# Fitting a helical minibinder to MxaD

How can a helix grip a sheet that mixes oily and charged side chains? This site on MxaD, a protein from Pseudomonadota, sets tyrosine, valine and histidine among arginines and acids, so a binder must cover nonpolar surface while accommodating charge.

Target sequence: MLETRLSVDLGSPATRVWEVTGSFNGLPDWHPWVDSSVLEPASGGVGRRVVIVGGASGRRELVERLVYYDATAREYAYAIVGGTAPPFVDYVGHLRVVPRGVDRCVFEFHARFNAAPGRTDTEARERIRSFYEAGLSNLPRLFGA

Starting binder, 63 residues: MNYEDLTPEMKAVVDRAERFLEINKETVEEAREAGDEEELEDALEFRDWRMEEFAEELEELLQ

Structure prediction before any mutation:
């Protein structure tokens, strides 16, 4: 089981950051590589169909199912259930906004996964890390450093 | 060790873990009733993952 975890300190209250980043269908509102997100049913639950246009891998589409959601704890988790085949499988992602006093917070992206058959651990980690880094690098512009 | 013997910080971790398990349990029960093996597997995997993290938080507070 491989992991990728990135975080960024932000100059806004956790509640303000969660209002934007905690929307399951709101990924295009803050992640600069994401062109669109549309809610749809997925494997008996709530899903999102996400079109990603940024990064070296070109245009791709993922269908992701919500696995866990708690607005009080400011976290959700999701799994990839369809779309363009990436270099990883068994993906579960976790998004969390952790308060650091009343005026600041930490935004965290964390994933657990395996490399897809025929792909290396480095390829799998780097694909996820580059997507996470692109998203996290934009958050200070929206919420302060 | 009883809950009442925990520090306020440790109680907060236990309370968050209990809330997490309650919400996760609802997803697991729904997946089983629907016969959705992928949803069930994802929910159980995330349960084990988050419980590992809660345990790590408690261990750090004991140091």
């Amino acid at each position: 089981m491989l992991e990728t975890r990135l975080s960024v300190d932000l100059g806004s209250p956790a509640t303000r950051v969660w209002e934007v980043t905690g929307s399951f269908n709101g990924l295009p509102d803050w992640h600069p590589w994401v062109d669109s997100s549309v809610l749809e049913p997925a494997s008996g639950g709530v899903g999102r169909r996400v079109v990603i246009v940024g990064g070296a891998s070109g245009r791709r589409e993922l269908v992701e199912r919500l696995v866990y959601y708690d607005a009080t704890a400011r976290e959700y988790a999701y799994a990839i259930v369809g779309g363009t085949a990436p270099p990883f499988v068994d993906y579960v992602g976790h998004l969390r906004v952790v308060p650091r006093g009343v005026d600041r917070c930490v935004f965290e992206f964390h994933a657990r996964f395996n490399a897809a058959p025929g792909r290396t651990d480095t390829e799998a980690r780097e694909r996820i890390r580059s997507f996470y880094e692109a998203g996290l690098s934009n958050l200070p512009r929206l919420f302060g450093a | 060790m009883n809950y009442e013997d925990l520090t306020p910080e440790m109680k907060a971790v236990v309370d968050r873990a209990e809330r997490f398990l309650e919400i996760n349990k609802e997803t697991v029960e729904e997946a089983r009733e629907a016969g959705d093996e992928e949803e069930l597997e994802d929910a159980l995997e995330f349960r084990d993952w988050r419980m590992e993290e809660f345990a790590e938080e408690l261990e750090e507070l004991l140091q």

All structures and outcomes here are computed predictions of the interface, not measurements. Each step mutates the parent sequence, meaning the best binder so far.

## Step 1: isoleucine 23 to arginine, arginine 50 to methionine

Does this pair favour or disfavour binding?

Result: It disfavours predicted binding.

On helix 1, Arg23 keeps isoleucine's packing against target Tyr68 and Asp70, adding a salt bridge to Asp70 and a hydrogen bond to Tyr69's backbone. On helix 2, Met50 still touches target His94 and escapes repulsion from Arg96, but forfeits the salt bridge to Glu75. That loss may outweigh the gains, though neither mutation is isolated.

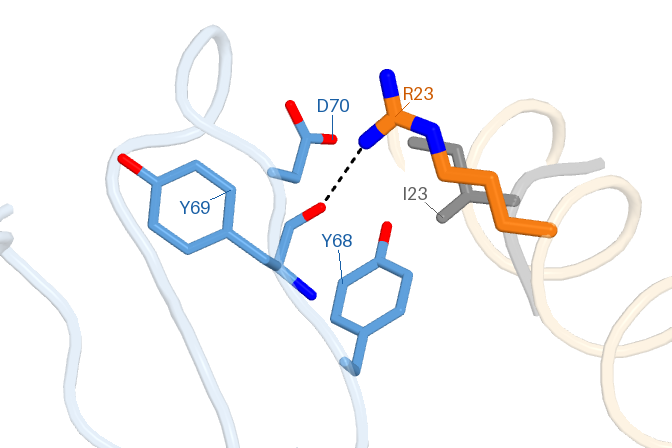
Isoleucine 23 to arginine, with the old side chain gray, the new one orange, and target Tyr68, Tyr69 and Asp70 blue. Throughout, dashed lines are the polar contacts of just the one model drawn; the discussion ignores those that don't recur across predictions.

## Step 2: tryptophan 49 to tyrosine

Does this variant lose or gain affinity?

Result: It is predicted to lose a great deal.

Trp49, on helix 2, spreads across target Val92, His94, His110, Ala111 and Arg112. With tyrosine, the binder cannot be docked reliably. A single ring probably covers too little of this patch.

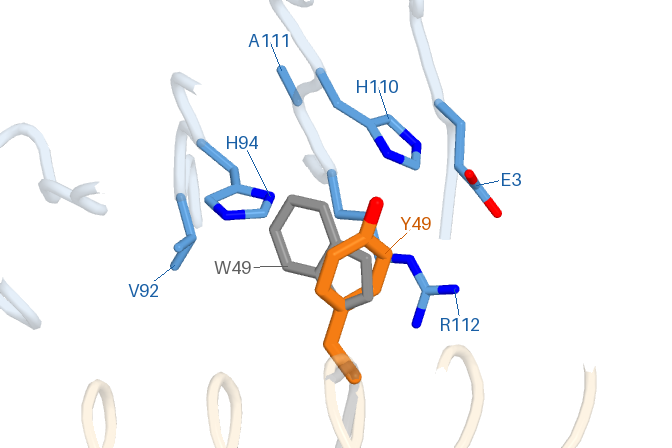
Tryptophan 49 to tyrosine, overlaid on the parent's pose near target Val92, His94, His110 and Arg112.

## Step 3: aspartate 36 to tyrosine, tryptophan 49 to leucine

What do these mutations do to binding?

Result: They severely impair modelled binding.

The binder's loop residue Asp36 only grazes target Ser43, whereas Trp49 packs broadly. No dependable complex emerges. Given step 2, the smaller leucine is the likelier cause.

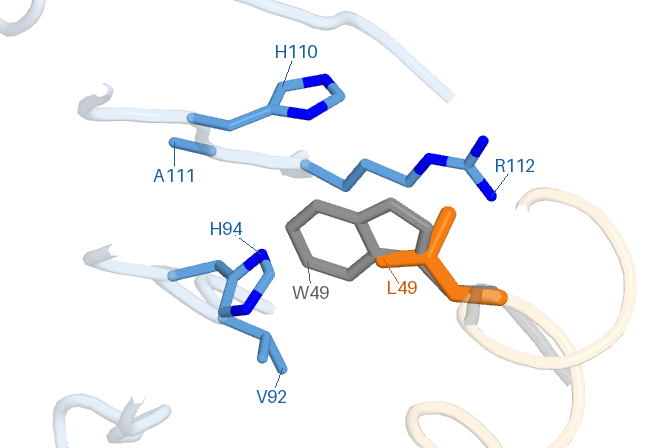
Tryptophan 49 to leucine, overlaid on the parent's pose near target Val92, His94 and His110.

## Step 4: tryptophan 49 to methionine, glutamate 53 to histidine

What happens to affinity with this pair?

Result: Predicted affinity falls sharply.

The binder's placement becomes uncertain. Flexible methionine lacks tryptophan's flat face, and histidine replaces a helix 2 carboxylate that hydrogen-bonds to target His110. Either could matter.

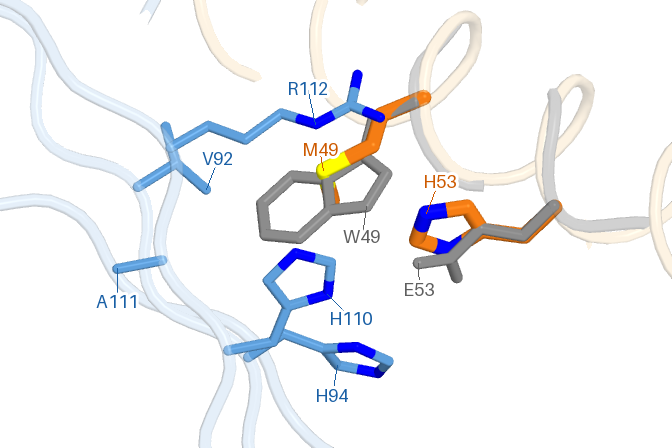
Tryptophan 49 to methionine and glutamate 53 to histidine, overlaid on the parent's pose near target His94, His110 and Arg112.

## Step 5: arginine 19 to methionine, isoleucine 23 to valine

Do these helix 1 mutations favour binding?

Result: They strongly disfavour it in the model.

Methionine cannot make Arg19's salt bridge to target Asp70, and valine offers less surface to Tyr68 and Asp70. Together they may loosen this helix, but no trustworthy pose remains to inspect.

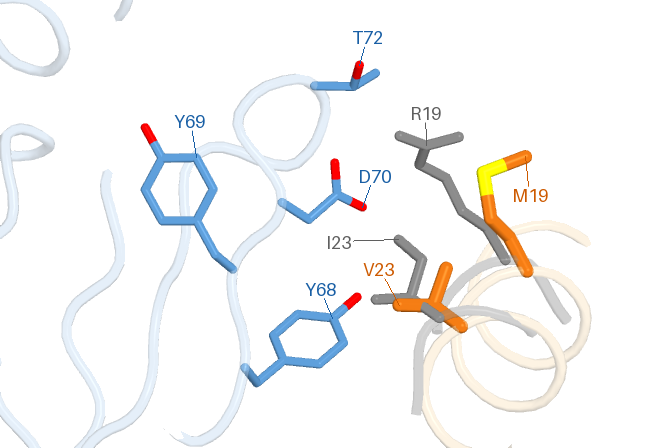
Arginine 19 to methionine and isoleucine 23 to valine, overlaid on the parent's pose near target Tyr68 and Asp70.

## Step 6: phenylalanine 20 to glutamine, glutamate 39 to arginine

Is affinity lost or gained here?

Result: Much of the predicted affinity is lost.

Gln20, on helix 1, still packs against target Tyr68 and adds a hydrogen bond to it. Arg39, on helix 2, still touches target Arg65 and now bonds to Gly44's backbone. Removing an aromatic ring or bringing positive charges together may cost more than these bonds return.

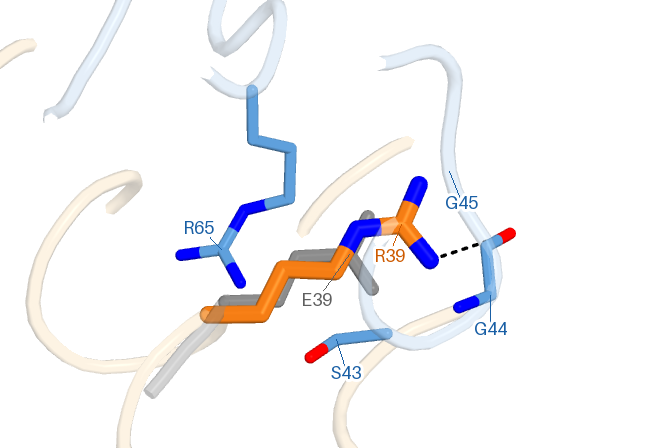
Glutamate 39 to arginine, beside target Ser43, Gly44, Gly45 and Arg65.

## Step 7: isoleucine 23 to threonine, aspartate 36 to phenylalanine

How does this pair affect binding?

Result: It impairs predicted binding.

Phe36 gains packing against target Ser43 and Gly44. However, the smaller Thr23 keeps only its contact with target Tyr68, and both it and binder Arg19 stop packing on Asp70. Thinner coverage there plausibly explains the decline.

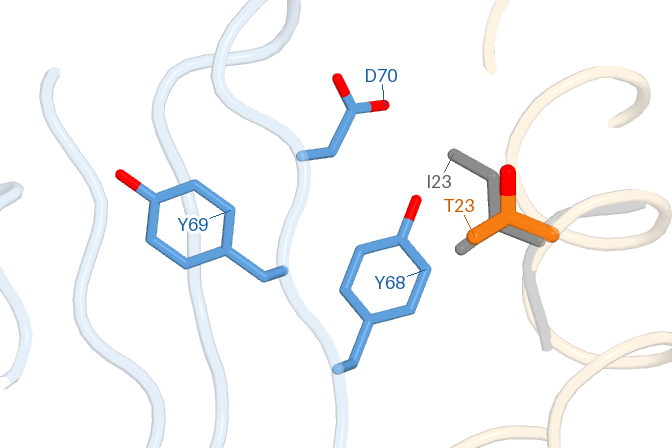
Isoleucine 23 to threonine, beside target Tyr68, Tyr69 and Asp70.

## Step 8: arginine 19 to leucine, phenylalanine 20 to tyrosine

What becomes of affinity here?

Result: Computed affinity drops steeply.

Leucine removes the charge that pairs with target Asp70, while tyrosine adds a hydroxyl to the ring against Tyr68. No convincing complex is found, and this step cannot separate the two effects.

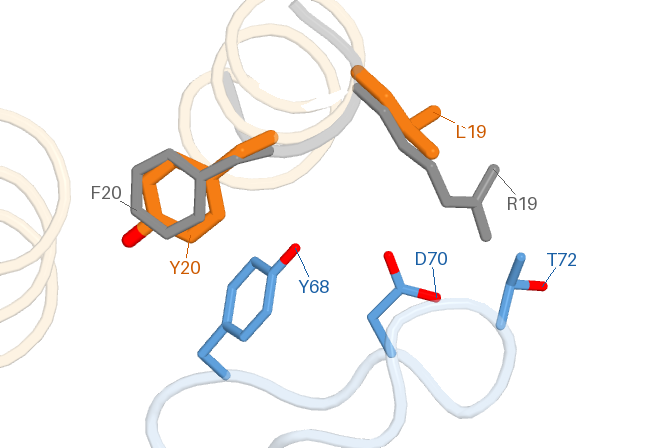
Arginine 19 to leucine and phenylalanine 20 to tyrosine, overlaid on the parent's pose near target Tyr68 and Asp70.

## Step 9: tryptophan 49 to glutamate

Does an acid here favour or disfavour binding?

Result: It heavily disfavours predicted binding.

Glutamate could in principle pair with target Arg112, yet the binder finds no reliable position. Charge apparently cannot replace the ring's broad packing.

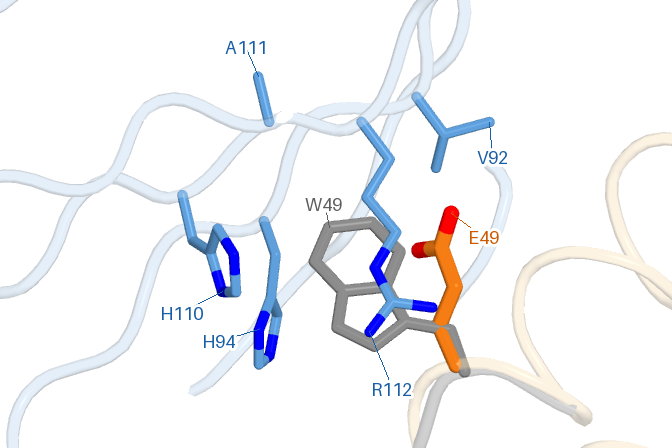
Tryptophan 49 to glutamate, overlaid on the parent's pose near target His94, His110 and Arg112.

## Step 10: tryptophan 49 to threonine

Does threonine bring a loss or a gain?

Result: It brings a large loss of expected affinity.

Docking is again uncertain. Threonine is short and suits helices poorly, but what all these replacements share is the loss of tryptophan's wide double ring. The starting binder remains the parent sequence.

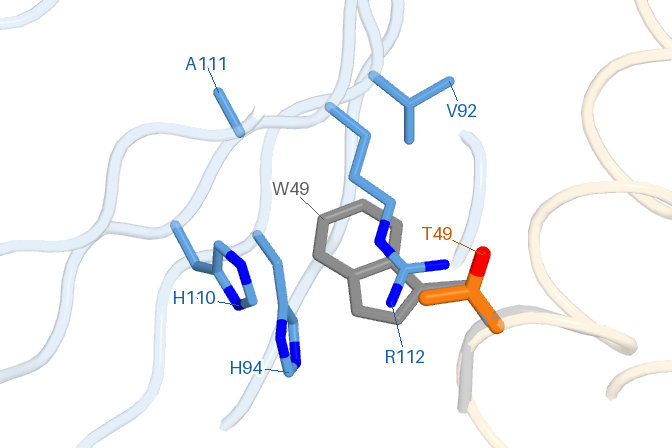
Tryptophan 49 to threonine, overlaid on the parent's pose near target Val92, His94 and His110.

## Step 11: lysine 25 to glycine, glutamate 45 to aspartate

What does this pair do to binding?

Result: It enhances predicted binding, and both mutations enter the parent sequence.

Position 25, on helix 1, has no lasting target contact before or after. On helix 2, Glu45 brushes target Met1, Asp90 and Val92, while the shorter Asp45 stays clear. Elsewhere, binder Asn24 gains packing on target Tyr68 and binder Glu53 a salt bridge to target Arg5, though binder Phe46 leaves target Val92. The helices may settle differently, but the contacts give no clear explanation.

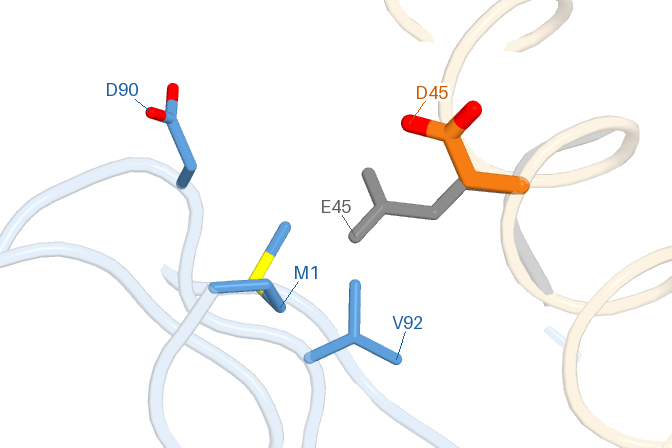
Glutamate 45 to aspartate, near target Met1, Asp90 and Val92.

## Step 12: arginine 50 to leucine, glutamate 53 to tyrosine

What happens to affinity with these mutations?

Result: Modelled affinity falls a long way.

Arg50 pairs with target Glu75, and Glu53 with target Arg5 and His110. Neutral replacements cannot make the salt bridges, which may be why no credible pose appears.

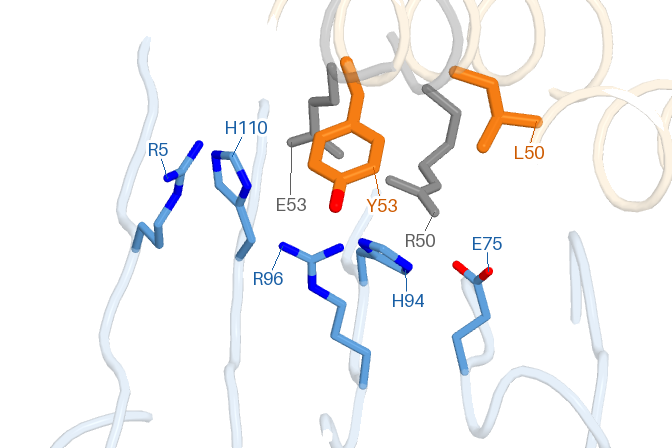
Arginine 50 to leucine and glutamate 53 to tyrosine, overlaid on the parent's pose near target Arg5, Glu75 and His110.

## Step 13: glutamate 53 to alanine

Is this mutation favourable or unfavourable for binding?

Result: It is predicted to be very unfavourable.

Alanine reaches neither target Arg5 nor His110, and binder Arg50 also loses its packing on target His94. New contacts further along helix 2 do not compensate. This single mutation suggests that the carboxylate is an anchor, consistent with steps 4 and 12.

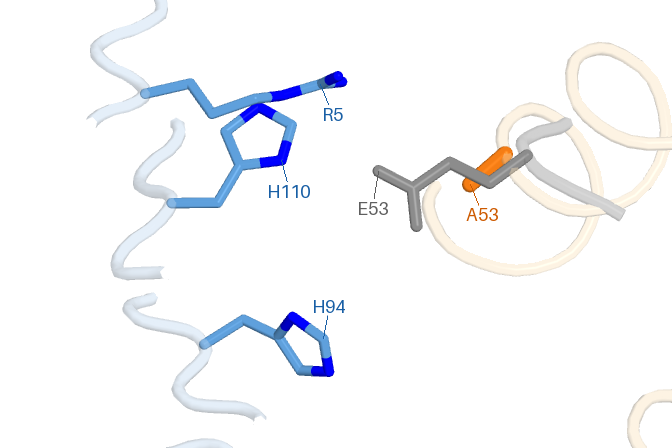
Glutamate 53 to alanine, near target Arg5, His94 and His110.

## Step 14: glutamate 39 to tryptophan

Does the binder lose or gain affinity?

Result: It gains predicted affinity, and Trp39 joins the parent sequence.

In the parent, Glu39 only skims target Ser43 and Arg65. Tryptophan packs against Gly44, Gly45 and Arg65, and binder Phe46 regains target Val92. Glycines leave backbone exposed for a flat ring, which can also lie against arginine without the repulsion Arg39 risks.

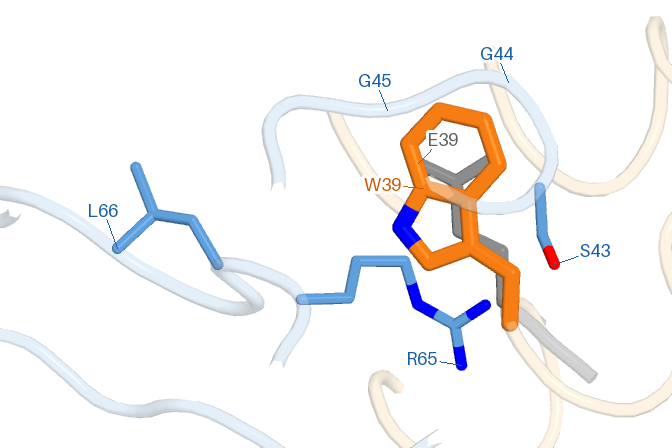
Glutamate 39 to tryptophan, beside target Gly44, Gly45 and Arg65.

## Step 15: alanine 43 to tyrosine

What does tyrosine here do to binding?

Result: It greatly impairs computed binding.

Like alanine, this helix 2 tyrosine scarcely contacts target Val67. Binder Trp39 loses target Gly45, although helix 1 gains hydrogen bonds to target Thr72 and Val67's backbone. The bulk may shift the binder without adding useful packing.

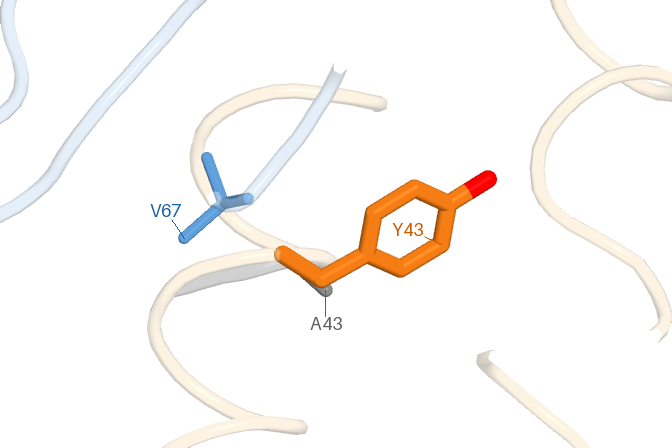
Alanine 43 to tyrosine, near target Val67.

## Step 16: phenylalanine 20 to tyrosine

How does affinity respond to an added hydroxyl?

Result: Predicted affinity falls markedly.

The ring still packs on target Tyr68, and binder Arg19 gains a hydrogen bond to target Thr72, so the contacts do not explain the loss. Together with steps 6 and 8, it suggests that position 20 tolerates polar groups poorly.

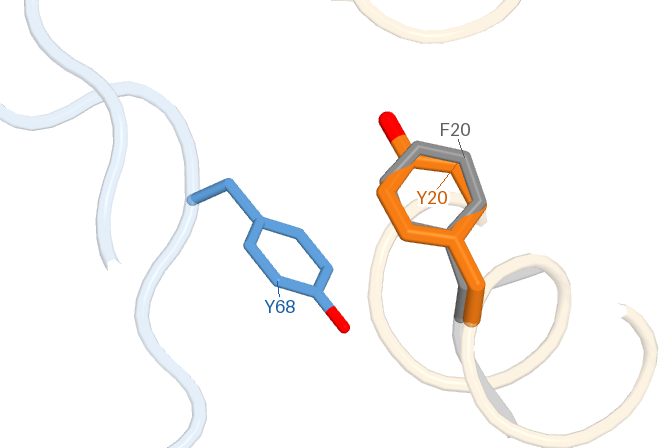
Phenylalanine 20 to tyrosine, beside target Tyr68.

## Step 17: phenylalanine 46 to lysine

Does lysine favour or disfavour binding?

Result: It strongly disfavours modelled binding.

Phe46, on helix 2, nestles among target Tyr68, Ala77, Val92 and His94. With lysine, no binding mode is well supported, probably because a charge replaces the ring on a largely nonpolar patch.

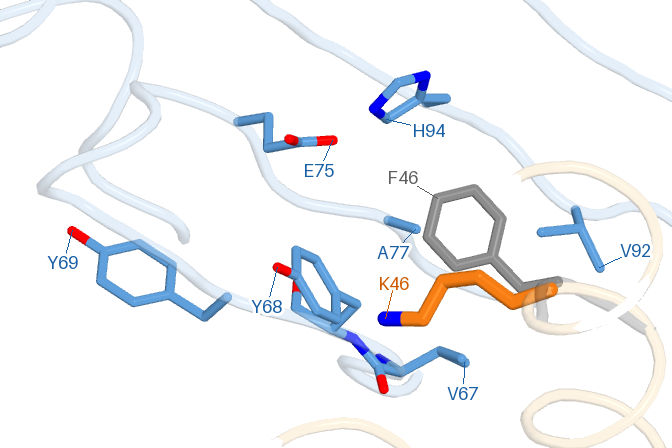
Phenylalanine 46 to lysine, overlaid on the parent's pose near target Tyr68, Ala77, Val92 and His94.

## The resulting binder

The best design carries lysine 25 to glycine, glutamate 45 to aspartate and glutamate 39 to tryptophan. Its interface is confidently modelled, and its predicted binding is far better than the starting binder's.

Final sequence: MNYEDLTPEMKAVVDRAERFLEINGETVEEAREAGDEEWLEDALDFRDWRMEEFAEELEELLQ

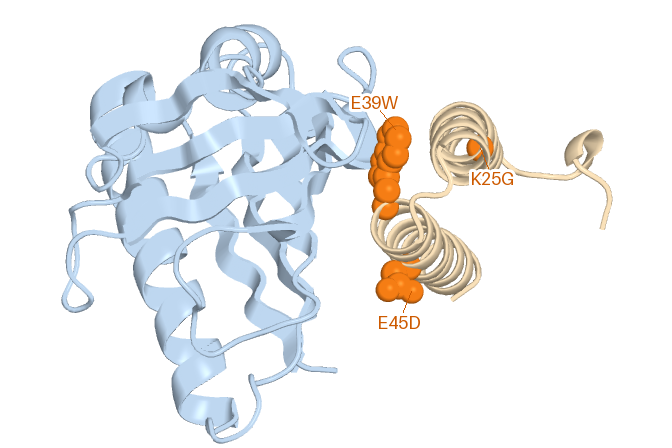
The final complex, with the target pale blue, the binder pale orange and the changed side chains as orange spheres.

## What MxaD wants from a binder

The predictions favour broad aromatic side chains along the binder's helix 2: Trp49 over the target's histidines, Phe46 on the patch around Val92, and Trp39 against the glycines and Arg65. On helix 1, they favour nonpolar Phe20 and Ile23 against target Tyr68.

Around this core, they favour Glu53 facing target His110. Retaining Arg19 opposite target Asp70 and Arg50 opposite target Glu75 also looks prudent, though each is changed only alongside another mutation. Binder Asp42 and Glu52 pair with target Arg65 and Arg112 but are untested.

The models argue against shrinking Trp49, putting charge at position 46, adding polarity at position 20 or placing a bulky ring at position 43. Extra hydrogen bonds alone do not ensure better predicted binding.